# Changes to a helical minibinder against shikimate kinase

A phenylalanine, paired with a leucine on a short helix, is the landmark of this site on Cytobacillus shikimate kinase. Charged side chains and a proline-lysine segment lie nearby.

Target sequence: MEDKSIVLIGFMGVGKTSIGTELAKKLHWGLIDTDERIEQQFGMSTSKIFLDHGEEVFRKAESELIEQLSAEEKQILSLGGGAFLNSKNREICLQNSTVVLIELSWENWLDRYPLIKDTRPKLNGLSTDEMYHLYKERQAHYQPYHLKINVDGKTAEEAAELIVSGIG

Starting binder sequence: SYSPEEVDRFMEEESAKNPELKEFFKKLRKLFYNGAKERGKTDEEAEAELRETVDAGIDKFRNGISVEEFKEYLLEYAADTLGLMN

A model of the two together, with the target as the first chain:
Amino acid sequence: MEDKSIVLIGFMGVGKTSIGTELAKKLHWGLIDTDERIEQQFGMSTSKIFLDHGEEVFRKAESELIEQLSAEEKQILSLGGGAFLNSKNREICLQNSTVVLIELSWENWLDRYPLIKDTRPKLNGLSTDEMYHLYKERQAHYQPYHLKINVDGKTAEEAAELIVSGIG
Amino acid sequence: SYSPEEVDRFMEEESAKNPELKEFFKKLRKLFYNGAKERGKTDEEAEAELRETVDAGIDKFRNGISVEEFKEYLLEYAADTLGLMN
């Protein structure tokens, strides 16, 4: 069985890190959330990194981390928002890792929205139609991938089981 | 929401009262202006995004959230606007 890294991608609110935690338990692998690792490296939140150091500094740190970690074995990478939009990051992940898209339908995503809106101030001001357009627009950003898992109605543990089964 | 002139006045007045907010607004403006040309935005569009961001927080600030809470709220709003956390 291959031990090459697994990269989790997906829109906000789909549960990437929660699913990654359960997957790490099942495989006895490590889990790295790229935003958290960058925060540890700088000693501050991602938002403060953007403010104090600039977007370019953050994106460079992000790409270096992805290149390093995707090449390691027995690691699960939960990518921060925007990381997979960078074509070089995407290509490296597809070459070095098994890229798993975590998909949540619009209806199920909308059900979760009340739980995430308080942490995302701009989203709190969007109409349902504006949210739908954002959701649809962002779905195009999460390709290509090796495996897609739909998580409608599933716990993080159930979703992790689907990933293990899908990888084989 | 506040007019552009009202938002500008708010930033000027609060910057005069509080050096911490003065420095924060300076950094926030720099964040919107850096890379604006690379993202296809004019300086005017960058300034409008700054105003929208500040506007989103004025009532919360006037209703008594701390300076630190205000800065955090605006920064999270800005990050969403710029697509930095998507």

All structures here are models, and every effect on binding comes from calculation rather than experiment. Each candidate is built from, and compared with, the best design so far, called the baseline. The starting binder meets the target through its second and fourth helices. Residues belong to the binder unless identified as the target's.

## K27->Y

With K27->Y, predicted binding is weaker. The lysine rests on target L51 and forms a salt bridge with target D52. Tyrosine instead hydrogen-bonds to the backbone of target F50, and the binder shifts. The new bond apparently does not repay the lost packing and charge pairing, and K27 stays.

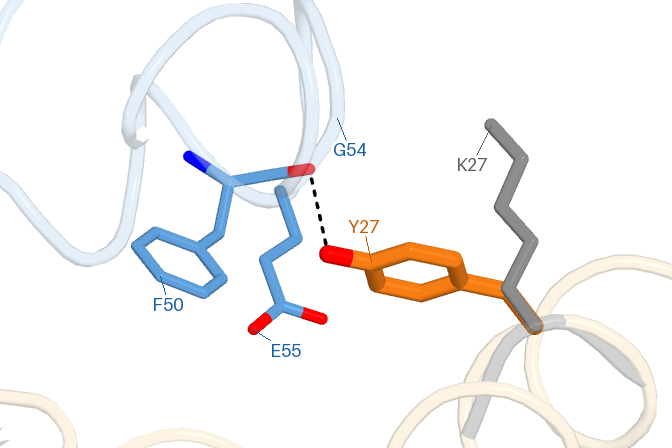
K27->Y near target F50, G54 and E55, with the old binder overlaid on the new pose; old side chains are gray, new ones orange and target residues blue. The close-ups each come from a single predicted structure, whose polar contacts are dashed; a bond that most other predictions lack is treated as absent in the text.

## R39->I, Y73->L and Y77->R

Together, R39->I, Y73->L and Y77->R are strongly disfavored by the calculation. In the baseline, R39 pairs with target E55, both tyrosines lie against target P121, and Y77 also reaches target K122. The candidate has no reliable pose, so the loss cannot be traced to one change. All are dropped.

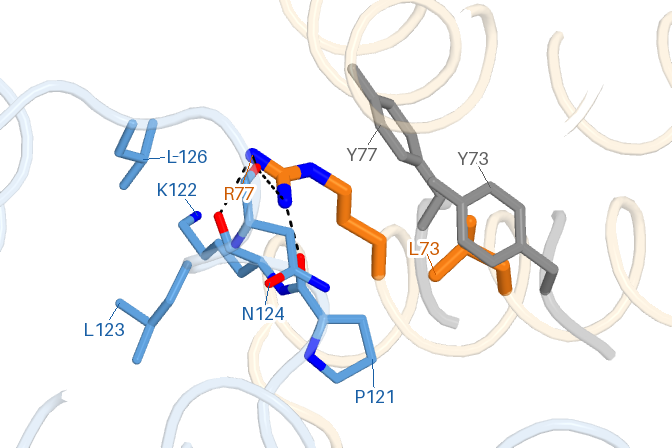
Y77->R and Y73->L beside target P121, K122, L123, N124 and L126.

## N34->E

N34->E leaves computed binding essentially level. The asparagine, in helix 2, has no steady partner, and glutamate only grazes target G54 and E55. The position seems peripheral, and the baseline stands.

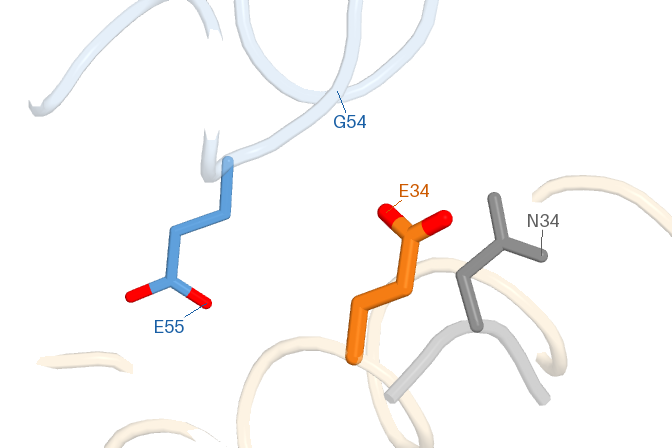
N34->E near target G54 and E55.

## Y77->V

Computed binding goes down sharply with Y77->V, and the binder cannot be placed with confidence. Short, branched valine probably cannot replace the broad ring covering target P121 and K122, and it also suits helices less well. Y77 is retained.

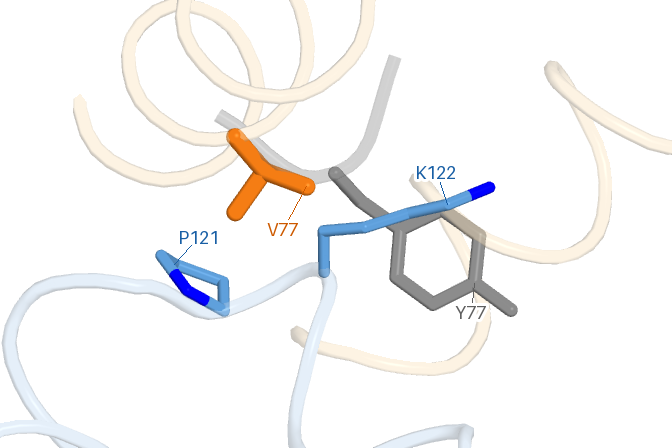
Y77->V beside target P121 and K122.

## A79->K and G83->E

Predicted binding is much stronger with A79->K and G83->E. Both original helix 4 residues only skim the target. K79 lays its long chain across target T46, S47 and F50. E83 forms a salt bridge with target R59, packs against target G81 and makes a backbone hydrogen bond to target R138.

The pose shifts, bringing L82 onto target F50 and moving L84 from there to target M12. Filling unused space and pairing with an arginine plausibly both help, though their shares are unknown. This candidate becomes the baseline.

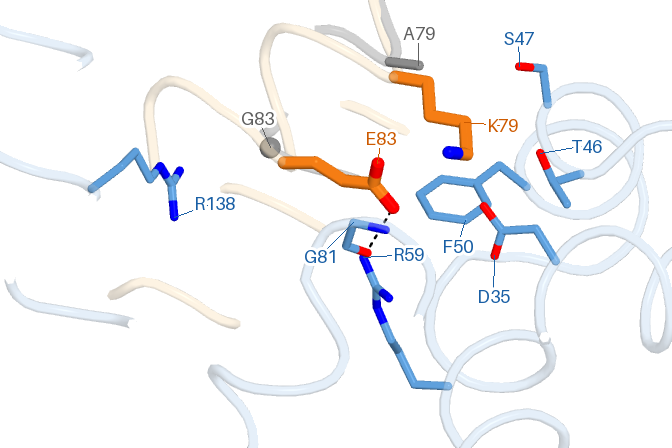
G83->E and A79->K among target D35, T46, S47, F50, R59, G81 and R138.

## L31->E, Y73->Q and L75->A

The calculation strongly disfavors L31->E, Y73->Q and L75->A in combination. E31 still meets target F50 and bonds to the backbone of target E55, but puts a charge where leucine offered a nonpolar surface. Q73 loses target P121, while A75 keeps target L51 but loses target S47. K27 also leaves its partners. No single cause is isolated, and the set is discarded.

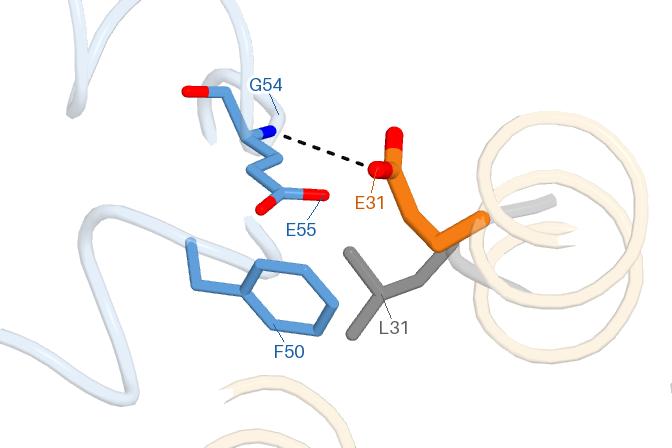
L31->E beside target F50, G54 and E55.

## D80->L

With D80->L, predicted binding is about the same. Aspartate forms a salt bridge with target R120, whereas leucine packs against target M12, R120, K122 and L123. Added nonpolar contact may offset the lost charge pair. D80 remains.

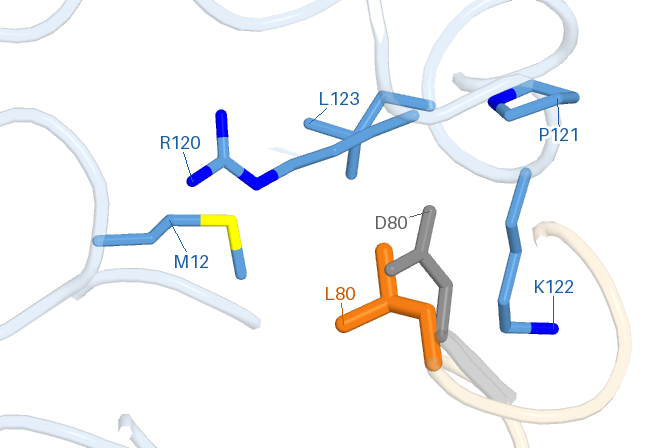
D80->L among target M12, R120, P121, K122 and L123.

## L75->A

Computed binding goes up with L75->A alone. Leucine contacts target S47 and L51; alanine keeps only L51, and neighboring E76 now packs against S47. The smaller side chain may let helix 4 settle more closely. The change joins the baseline, and its earlier companions, L31->E and Y73->Q, become the likelier source of that candidate's loss.

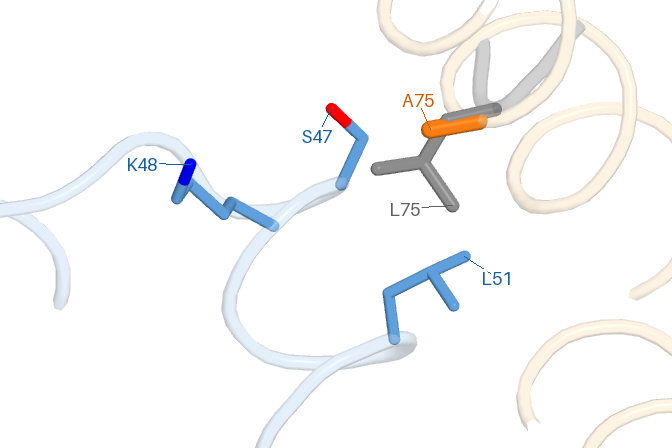
L75->A near target S47, K48 and L51.

## L82->F and N86->S

L82->F with N86->S makes predicted binding much weaker. Leucine sits against target F50, but phenylalanine finds no steady contact. The terminal residue touches the target only lightly in either form. The pose moves and E83 trades target R59 for target R120, suggesting that the ring fits poorly. Neither change is kept.

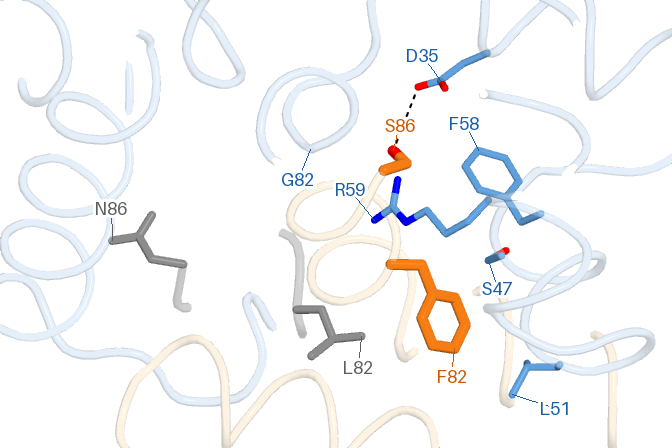
N86->S and L82->F near target D35, S47, L51, F58, R59 and G82, with the old binder overlaid on the new pose.

## E76->Q and T81->D

The pair E76->Q and T81->D is disfavored by the calculation. Q76 loses the glutamate's contacts with target S47 and P121, while D81 turns a glancing contact with target K122 into a salt bridge. However, the binder shifts, breaking the bridges from K27, R39 and E52 to target D52, E55 and K122, respectively. The new pairing may come at their expense, and the baseline holds.

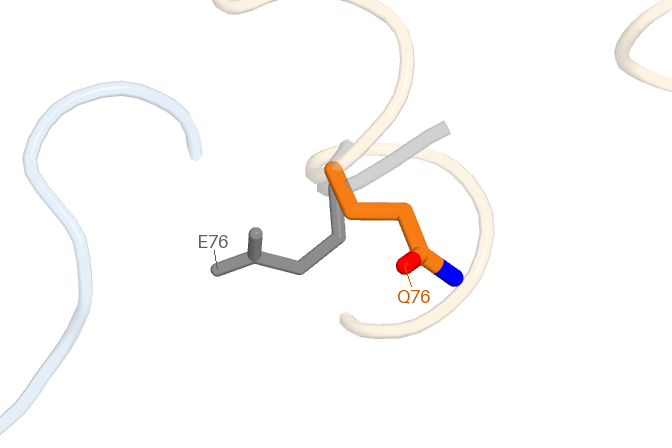
E76->Q, with the old binder overlaid on the new pose and no target residue close enough to draw.

## F24->Y and L84->M

Computed binding goes down markedly with F24->Y and L84->M. Either ring at 24 contacts target L51. Methionine at 84 keeps target L134 but exchanges target M12 for K122 and L123, and E83 ends up near the like charge of target D35. That rearrangement may be costly, although the added tyrosine hydroxyl could also contribute. Both changes are dropped.

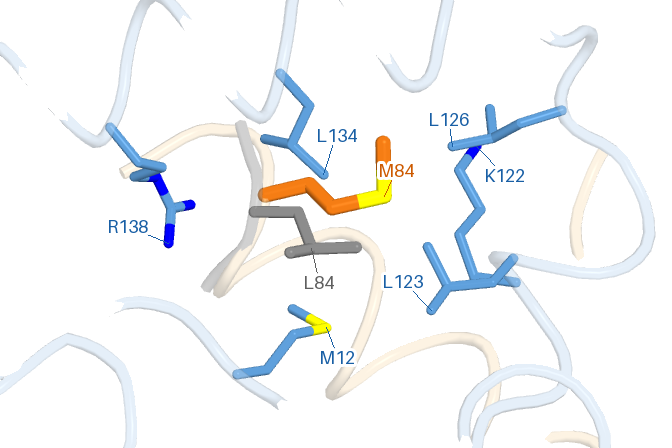
L84->M among target M12, K122, L123, L126, L134 and R138.

## L84->W

For L84->W, predicted binding is far weaker. Tryptophan keeps target M12 and adds target F11, G81 and R138, but leaves target L134. E83 loses its bridge to target R59 and approaches target D35. The bulky ring seems to gain contact by displacing its neighbor, so L84 stays.

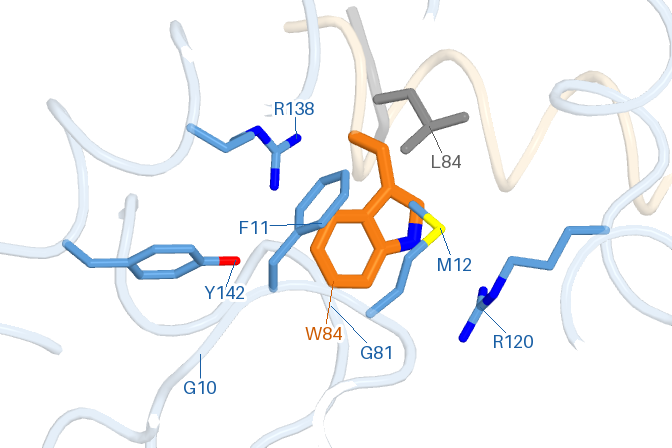
L84->W among target G10, F11, M12, G81, R120, R138 and Y142.

## F32->L, E49->Q and E76->Q

F32->L, E49->Q and E76->Q together are favored by the calculation. Position 32 has no steady target contact before or after, and Q49, in helix 3, only brushes target K122. Q76 loses the hydrogen bond to target S47 but still packs against it and target P121. D80 gains a bond to the backbone of target K122. These contacts do not clearly explain the gain. All three changes enter the baseline, showing that Q76 is acceptable in this setting.

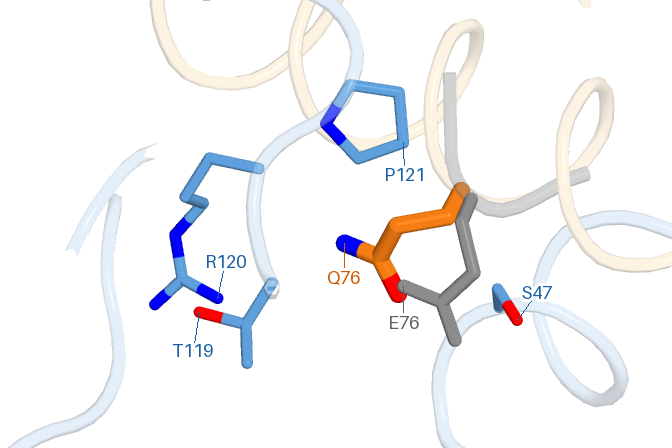
E76->Q beside target S47, T119, R120 and P121.

## L31->T, E52->D and K79->N

Predicted binding is much weaker after L31->T, E52->D and K79->N. T31 still touches target F50 and L51, and binder D52 keeps the bridge to target K122. N79 no longer reaches target T46, and K27 and L28 come off target L51. Shorter side chains probably cover this patch less well. The set is not adopted.

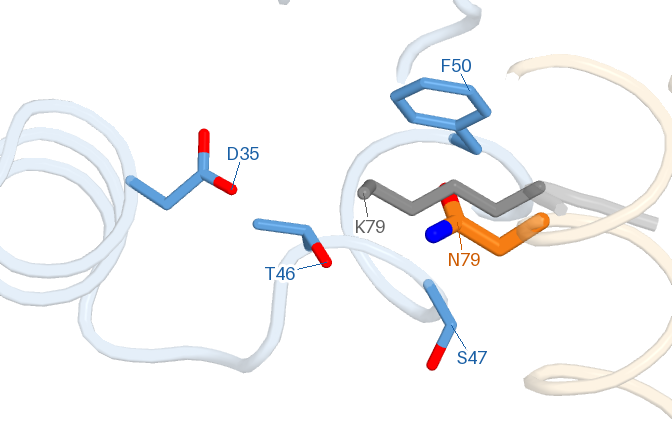
K79->N near target D35, T46, S47 and F50.

## R39->K, L82->Y and N86->G

With R39->K, L82->Y and N86->G, computed binding goes down steeply. K39 fails to keep the arginine's bridge to target E55, and Y82 retains target F50 but also loses E55. Position 86 remains marginal. Losing hold of that glutamate may explain the result, and the baseline is unchanged.

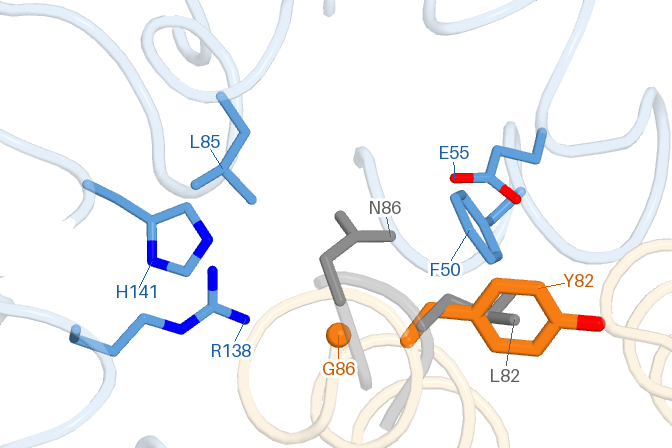
L82->Y and N86->G near target F50, E55, L85, R138 and H141.

## L31->N and G35->H

L31->N plus G35->H is heavily disfavored by the calculation. N31 hydrogen-bonds to the backbone of target F50 and L51, and H35 bonds to target E55, which glycine only grazed. Yet positions 28 and 31 both stop packing against target L51. The polar bonds seem a poor substitute for nonpolar cover, and neither change is kept.

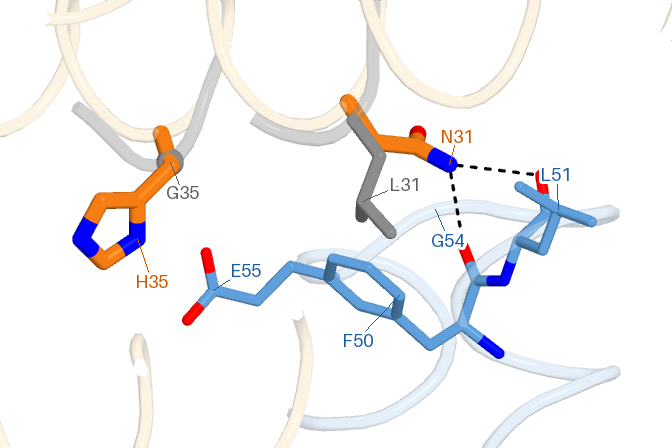
L31->N and G35->H beside target F50, L51, G54 and E55.

## L28->I, Y73->M and E83->D

Computed binding barely moves with L28->I, Y73->M and E83->D. I28 keeps target L51, M73 keeps target P121 while losing a hydrogen bond to target N124, and D83 preserves the bridge to target R59. Each retains its predecessor's main role, which may explain the tolerance. The baseline stands.

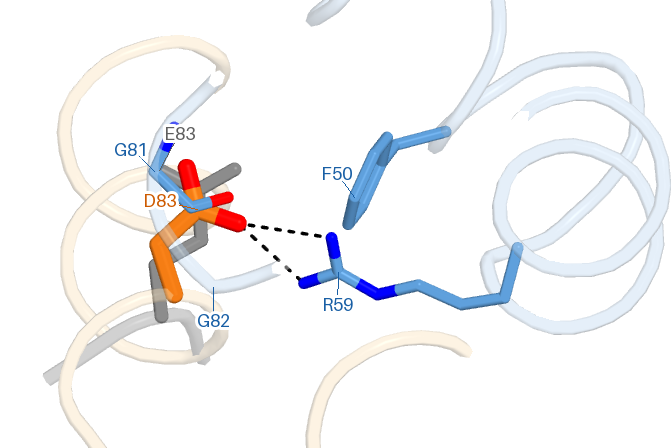
E83->D near target F50, R59, G81 and G82.

## The resulting design

The best design carries F32->L, E49->Q, L75->A, E76->Q, A79->K and G83->E. Its predicted binding is much stronger than that of the start, and its interface is modelled with confidence.

Final binder sequence: SYSPEEVDRFMEEESAKNPELKEFFKKLRKLLYNGAKERGKTDEEAEAQLRETVDAGIDKFRNGISVEEFKEYLAQYAKDTLELMN

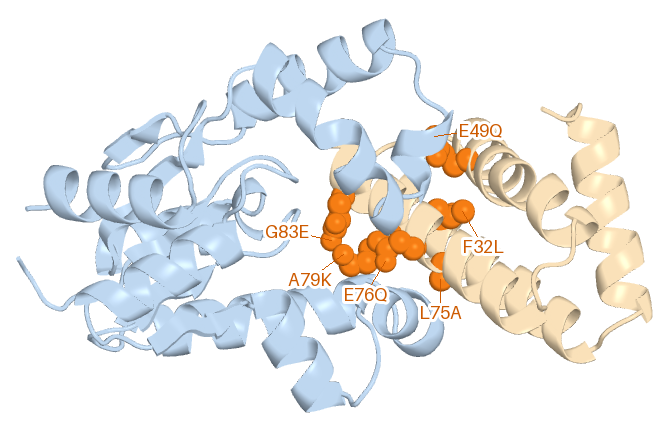
The final complex, with the target pale blue, the binder pale orange and side chains that differ from the start as orange spheres.

## What the predictions favor

The predictions favor nonpolar cover over target F50 and L51, supplied by F24, L28, L31 and L82, with the long chain of K79 alongside and a small residue at 75. Target P121 and K122 suit a broad ring at 77, supported by a sizeable, largely nonpolar residue at 73. Leucine at 84 fits between target M12 and L134.

Around this packing, the calculation favors an acid at 83 facing target R59, lysine at 27 facing target D52 and arginine at 39 facing target E55. Position 80 accepts aspartate or leucine.

Changes to avoid are valine at 77, tryptophan at 84 and tyrosine at 27. Polar residues at 31 and rings at 82 also look unfavorable, though they are tested only alongside other changes. Throughout, a new contact offers little predicted benefit when it displaces established packing or salt bridges.